# Side-chain replacements in a minibinder for TssJ

The starting design was a 71-residue minibinder that laid two helices, joined by a loop, against TssJ, a lipoprotein of the bacterial type VI secretion system.

Target sequence: MGWFLSLCLLVAGCATDRRSMLSAQNSEASLEERWGIKVLSIRLSAEGHMIDFRYRVLDPEKAVPLFDRNIKPYLVDEATGAMFTVPEPPKIGALRNTRKPQSERNYFILFANPGRYMQKGKSVTVVVGDFRAEHLVVE

Starting binder sequence: SKIEALIPELMFDYLILQELKEMLKEAKANPDDDDNSAEEIEELEKMVEDMEKEMQELIKELEKEMQDDDQ

Predicted structure:
């Protein structure tokens, strides 16, 4: 009795949790509702040596965590788990916007692409603390 | 050596600078946004200026290391 109930809960929990997480994190409405942003693009730039993530802030209060200087963004190649970071030149700091977000404004995060490992057509996730924009296809 | 470390750093900084300049050019080409576009342009201009200053400092450091190598 108890062993069967535990097995059913584990199976149901894993399947539902995975489907729910992917659906919520991938939906444009979920990003807008929870984080107040809309993804504009993710593209190779600088002759393939960088990856340019662009987004628009719709609700600045919800978007504040994406601008926290203490949170380091990273990009994940979903197929390999490879991680790509934001360059931080000493005089500039991280190549991302960290000023107070404003409504209806476009912002960016630039990731380094060493050896041009990331290529067009790959599926990636942008991560900023708890923020996750998943299943983005690099242009 | 110190020179061997500085050259790749300078080359990467040059690449970043060119990317920031291209982003700035794109922002200026689409000026239909009022205050929002102006703030984006101002931030990119600041980043370009700061990157140019960083590169100038790296160039000076490289020149110094090349002189010290002759010693």
């Amino acid at each position: 009795m108890g062993w069967f109930l535990s097995l059913c809960l584990l199976v149901a929990g894993c399947a539902t949790d995975r489907r729910s997480m992917l659906s919520a994190q991938n939906s444009e409405a979920s990003l807008e509702e929870r984080w107040g942003i809309k993804v504009l693009s993710i593209r190779l730039s600088a002759e393939g040596h960088m990856i340019d993530f662009r987004y628009r802030v719709l609700d600045p209060e919800k978007a504040v965590p994406l601008f926290d200087r203490n949170i380091k963004p990273y990009l994940v190649d979903e197929a390999t788990g490879a991680m790509f970071t934001v360059p931080e030149p000493p005089k500039i700091g991280a190549l991302r916007n960290t000023r107070k977000p404003q409504s209806e404004r476009n912002y960016f995060i630039l990731f380094a692409n060493p050896g041009r490992y990331m290529q067009k057509g790959k599926s990636v996730t942008v991560v900023v603390g708890d923020f996750r924009a998943e299943h983005l296809v690099v242009e | 050596s110190k020179i061997e470390a500085l050259i790749p750093e300078l080359m990467f900084d040059y690449l970043i600078l060119q990317e920031l300049k291209e982003m700035l050019k794109e922002a200026k080409a689409n000026p239909d946004d009022d205050d929002n576009s102006a703030e984006e342009i101002e931030e990119l201009e600041k980043m370009v200026e700061d990157m140019e200053k960083e590169m100038q400092e790296l160039i000076k450091e490289l020149e110094k290391e090349m002189q010290d190598d002759d010693q």

Binder I16, M23, L44 and M47 covered a hydrophobic patch that included target L95, F108 and L110. Around it, binder E26, E39 and E57 formed salt bridges with target R54, R105 and K91, respectively.

Every structure and outcome here reflects a model's prediction of the interface, not a laboratory measurement. Each variant was compared with the baseline, the best design up to that point. All replacements refer to the binder.

## E39D and M51F

This pair of helix 2 replacements was predicted to be severely damaging. E39 had reached target Q102 and R105, while M51 had rested on target P89 and I92. The variant could not be placed reliably, so neither the shorter acid nor the rigid ring could be singled out.

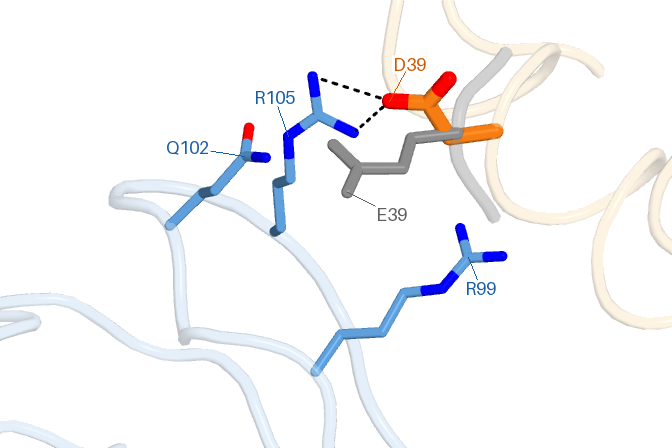
E39D near target R99, Q102 and R105, with the old side chain gray, the new one orange and target residues blue. Dashes in these pictures mark polar contacts in a single prediction; a bond that most other predictions lack is treated as absent in the text.

## F12R, D50L and E57L

Together, F12R, D50L and E57L were far inferior by the score. F12 in helix 1 had lain against target P87. In helix 2, D50 had grazed target K91 and I92, and E57 had paired with that lysine. No dependable pose emerged, possibly because a nonpolar contact and a charge pair were removed at once.

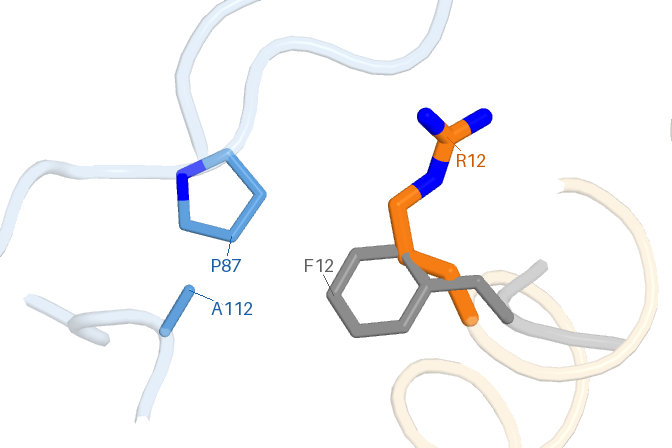
F12R beside target P87 and A112.

## L15M and E54V

The prediction for L15M with E54V was damaging. M15 in helix 1 kept leucine's contact with target H49. In helix 2, E54 had lain along target P89, P90 and K91, hydrogen bonding to the lysine's backbone. Valine touched target K91 and I92 but could not make that bond, a plausible cost.

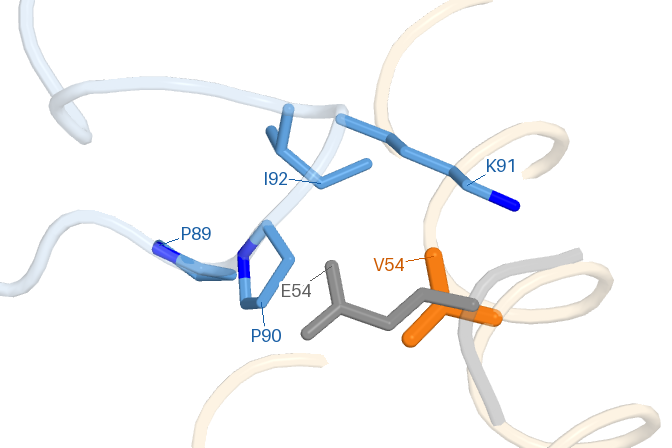
E54V with target P89, P90, K91 and I92.

## E19H and K46E

Combining E19H and K46E was predicted to be advantageous. E19 in helix 1 had hydrogen bonded to target S45 and the backbone of target A46, but sat close to the like charge of target D52. Histidine instead hydrogen bonded to that aspartate and leaned on target S45 and L110.

In helix 2, K46 had lacked a lasting partner, whereas E46 formed a salt bridge with target R99. Either improvement in charge matching could have outweighed binder E39's lost packing against target R105. Both replacements entered the baseline.

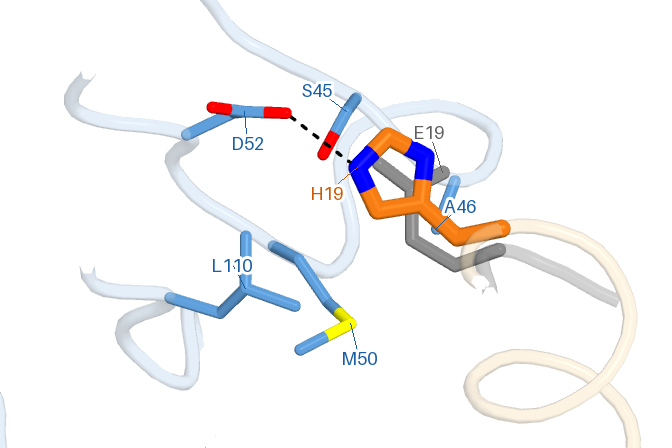
E19H among target S45, A46, M50, D52 and L110.

## E26L, E43S and D50A

By the score, the variant with E26L, E43S and D50A was greatly inferior. E26 in helix 1 had paired with target R54. In helix 2, E43 had contacted target N97 and R99, and D50 had touched target K91. Removing three acids facing basic residues may explain why no reliable binding arrangement was found.

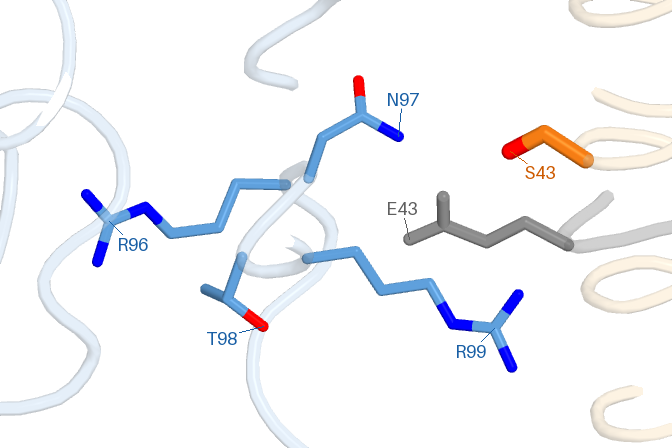
E43S near target R96, N97, T98 and R99.

## M23Y, S37E and E40W

These three replacements were predicted to be highly damaging. M23 in helix 1 had fitted against target R54, F108 and L110, while S37 and E40 in helix 2 had only brushed target R105 and N106, respectively. The new rings may have crowded the interface, but the placement was too uncertain to tell.

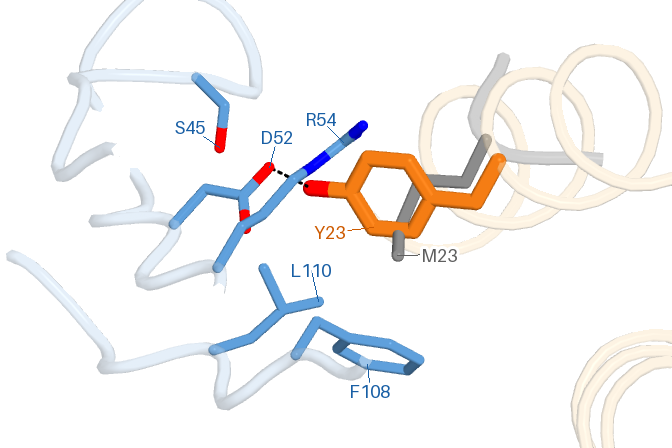
M23Y with target D52, R54, F108 and L110.

## S37T, E43R and M51W

This helix 2 combination proved far inferior by the score. S37 had been marginal, but E43R reversed a charge beside target R99, and M51W added bulk where methionine had met target P89 and I92. Repulsion and crowding were both possible, with no trustworthy pose to distinguish them.

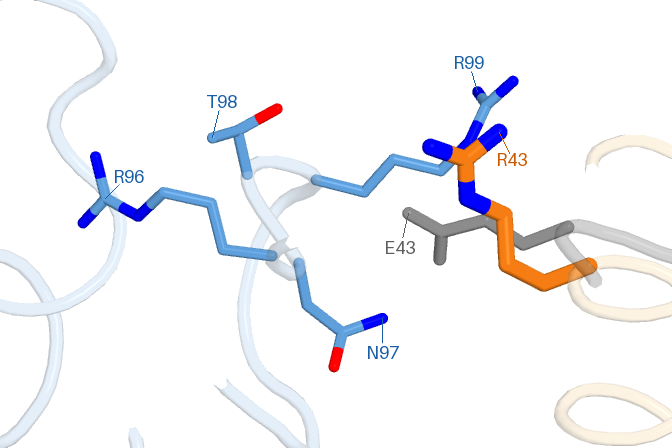
E43R beside target N97 and R99.

## E40A and D50L

With E40A and D50L in helix 2, the design was superior by the score. Position 40 stayed peripheral, trading a faint touch on target N106 for one on target R105. D50 had contacted target K91, and leucine also reached target I92, plausibly adding hydrophobic burial. Binder D34 gained packing against target R105.

Both replacements were carried forward. D50L had also appeared in an earlier losing variant, so its value evidently could not be read from that group's result.

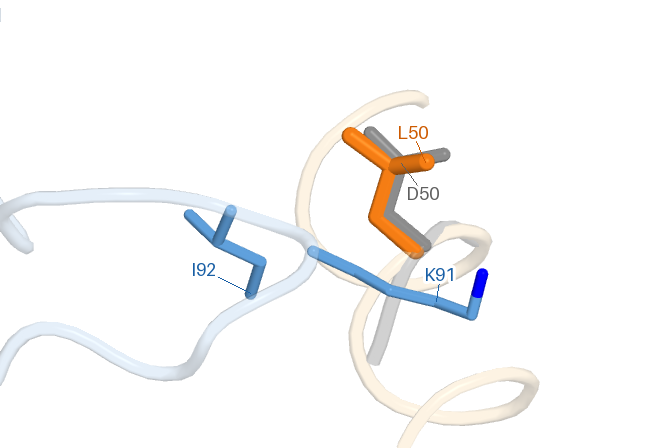
D50L against target K91 and I92.

## D34Q, M51A and L58T

D34Q, M51A and L58T were jointly predicted to be strongly advantageous. In the loop, D34 had paired with target R56 and touched target R105. Glutamine gave up the salt bridge but lay against target R105 and N106, hydrogen bonding to the latter's backbone. Its longer reach and amide donor may have anchored the loop better.

In helix 2, A51 left target P89 and only skimmed target I92, while position 58 made no persistent contact before or after. Binder N36 gained packing on target Q102, although E43 lost its hydrogen bond to target N97 and E57 its salt bridge to target K91. All three replacements joined the baseline, their individual shares unresolved.

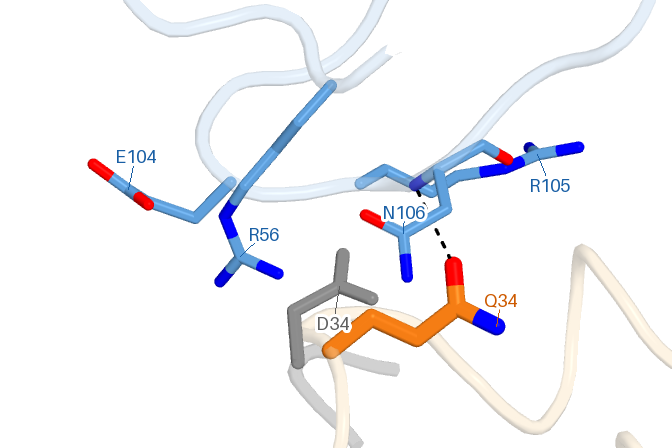
D34Q with target R56, E104, R105 and N106.

## E26N, D35L and E54M

A heavily damaging effect was predicted for E26N, D35L and E54M. Neutral N26 lost the salt bridge to target R54. Loop residue D35 had made a backbone-to-backbone hydrogen bond with target E104, whereas leucine lay against target Y107 and F108. M54 packed around target K91 without bonding to its backbone. The binder shifted, and H19 lost its bond to target D52, suggesting that the new nonpolar contacts did not compensate for the polar anchors.

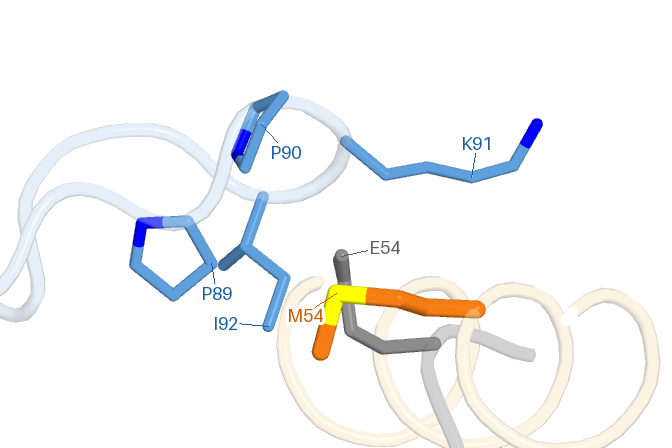
E54M beside target P89, P90, K91 and I92.

## D35E and A40V

The D35E and A40V variant was inferior by the score. V40 kept the contact that alanine now made with target R105. E35, however, lost the backbone bond and packing with target E104, merely grazing target R105. Binder Q34 and N36 also lost packing, which suggested an unsettled loop.

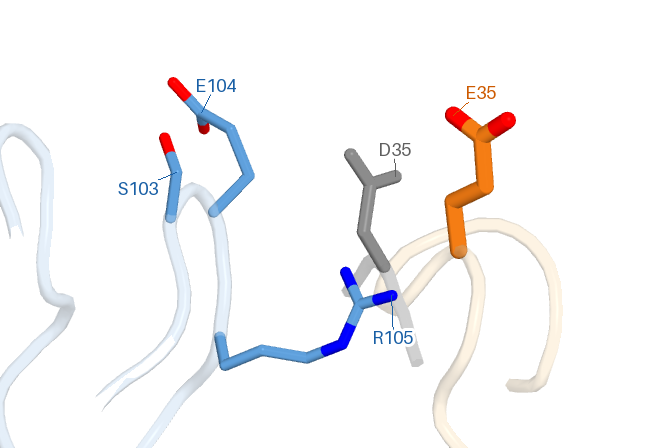
D35E near target S103, E104 and R105.

## Q34D and E39Q

Restoring D34 alongside E39Q was predicted to be damaging. Q39 preserved the hydrogen bond to target Q102, but D34 lost glutamine's hold on target R105 and N106 and found no stable partner. That supported a role for binder Q34, although neutralizing position 39 may also have mattered.

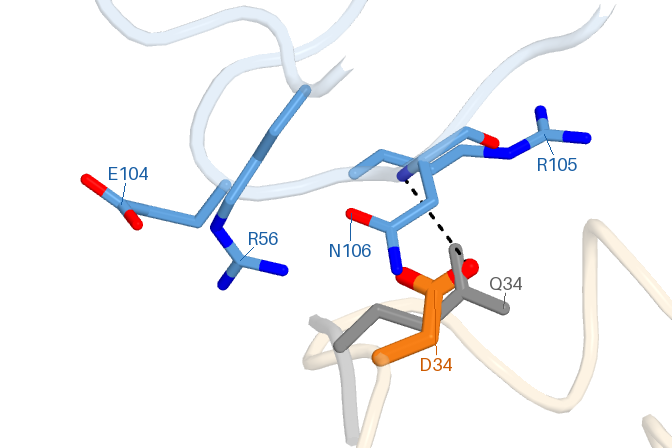
Q34D with target R56, E104, R105 and N106.

## M23E and Q34S

M23E with Q34S came out far inferior by the score. E23 gained a salt bridge to target R54 and still touched target F108, but left target L110 and brought negative charge near target D52. Binder H19 lost its bond to that aspartate. S34, probably too short, kept none of glutamine's contacts.

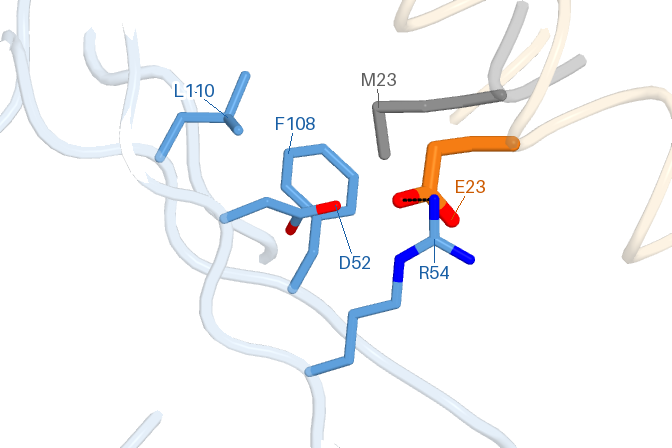
M23E among target D52, R54, F108 and L110.

## L15M and E46G

The predicted effect of L15M and E46G was severely damaging. M15 again retained the contact with target H49. Glycine removed the salt bridge to target R99 and may have weakened helix 2. The binder's loop gained contacts with target N106, but its D33 lost a backbone hydrogen bond to target R56.

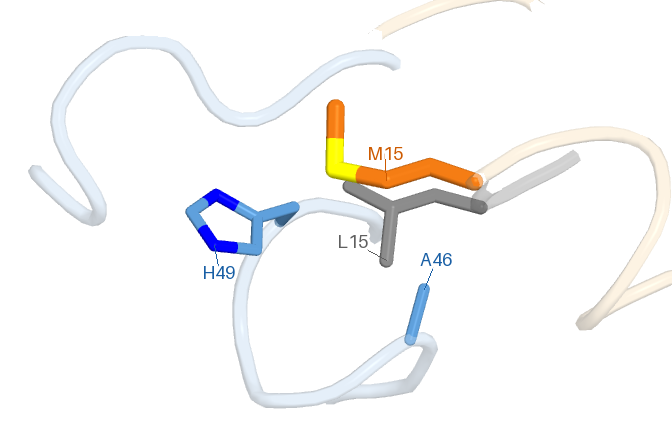
L15M beside target A46 and H49.

## E46D and K53Q

These chemically modest helix 2 replacements were far inferior by the score. D46 still paired with target R99, and Q53 still touched target K91, so the local contacts did not explain the result. Farther away, binder Q34 lost its contacts with target R105 and N106, while binder E43 gained bonds to target N97 and T98.

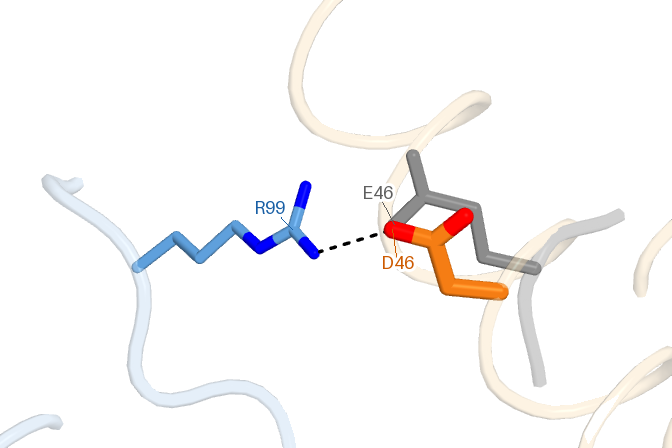
E46D facing target R99.

## L20W and E39Y

Introducing L20W and E39Y was predicted to be very damaging. L20 in helix 1 had made no consistent target contact, and E39 had hydrogen bonded to target Q102. The large rings may have disrupted helix packing or the interface, but the variant yielded no convincing pose.

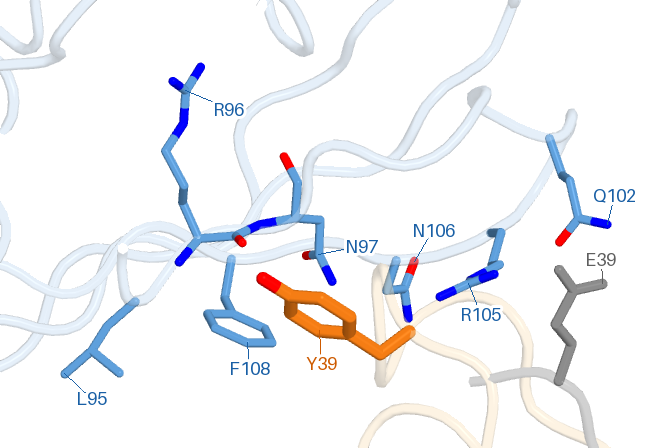
E39Y overlaid on the earlier design's pose, near target N97, Q102, R105 and N106.

## The resulting design

The best design carried E19H, D34Q, E40A, K46E, D50L, M51A and L58T. It was far superior to the start by the score, and its interface was predicted with confidence.

Final binder sequence: SKIEALIPELMFDYLILQHLKEMLKEAKANPDDQDNSAEAIEELEEMVELAEKEMQETIKELEKEMQDDDQ

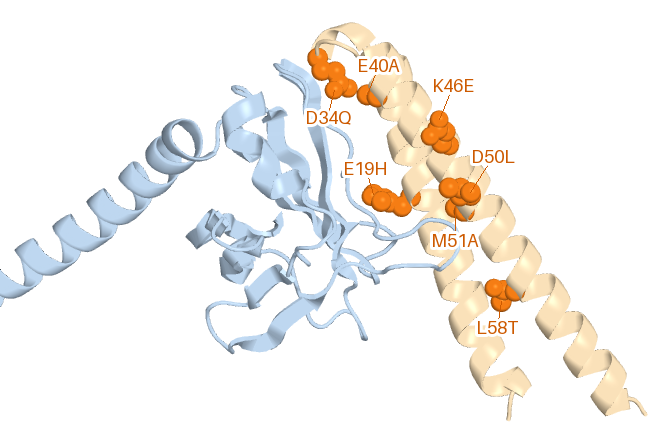
The final complex, with the target pale blue, the binder pale orange and side chains differing from the start as orange spheres.

## What the predictions favored against TssJ

The predictions favored a nonpolar center, with binder I16, M23, L44 and M47 covering target L95, F108 and L110. Binder F12, L15 and L50 extended that coverage to target P87, H49 and I92, respectively.

Around it, they favored acids facing arginines: binder E26 at target R54, E43 at target R99 and R105, and E46 at target R99. Target D52 suited a hydrogen bond donor such as binder H19. Glutamates at binder positions 39 and 54 supplied bonds to target Q102 and the backbone of target K91. In the loop, the favored arrangement joined binder Q34 to the backbone of target N106, and the backbones of binder D33 and D35 to target R56 and E104.

Since replacements always came in groups, the cautions remained inferences. The predictions argued against acids near target D52, removing or shortening the arginine-facing glutamates, disturbing binder Q34 and D35, and placing aromatic rings at binder positions 20, 23, 39, 40 or 51.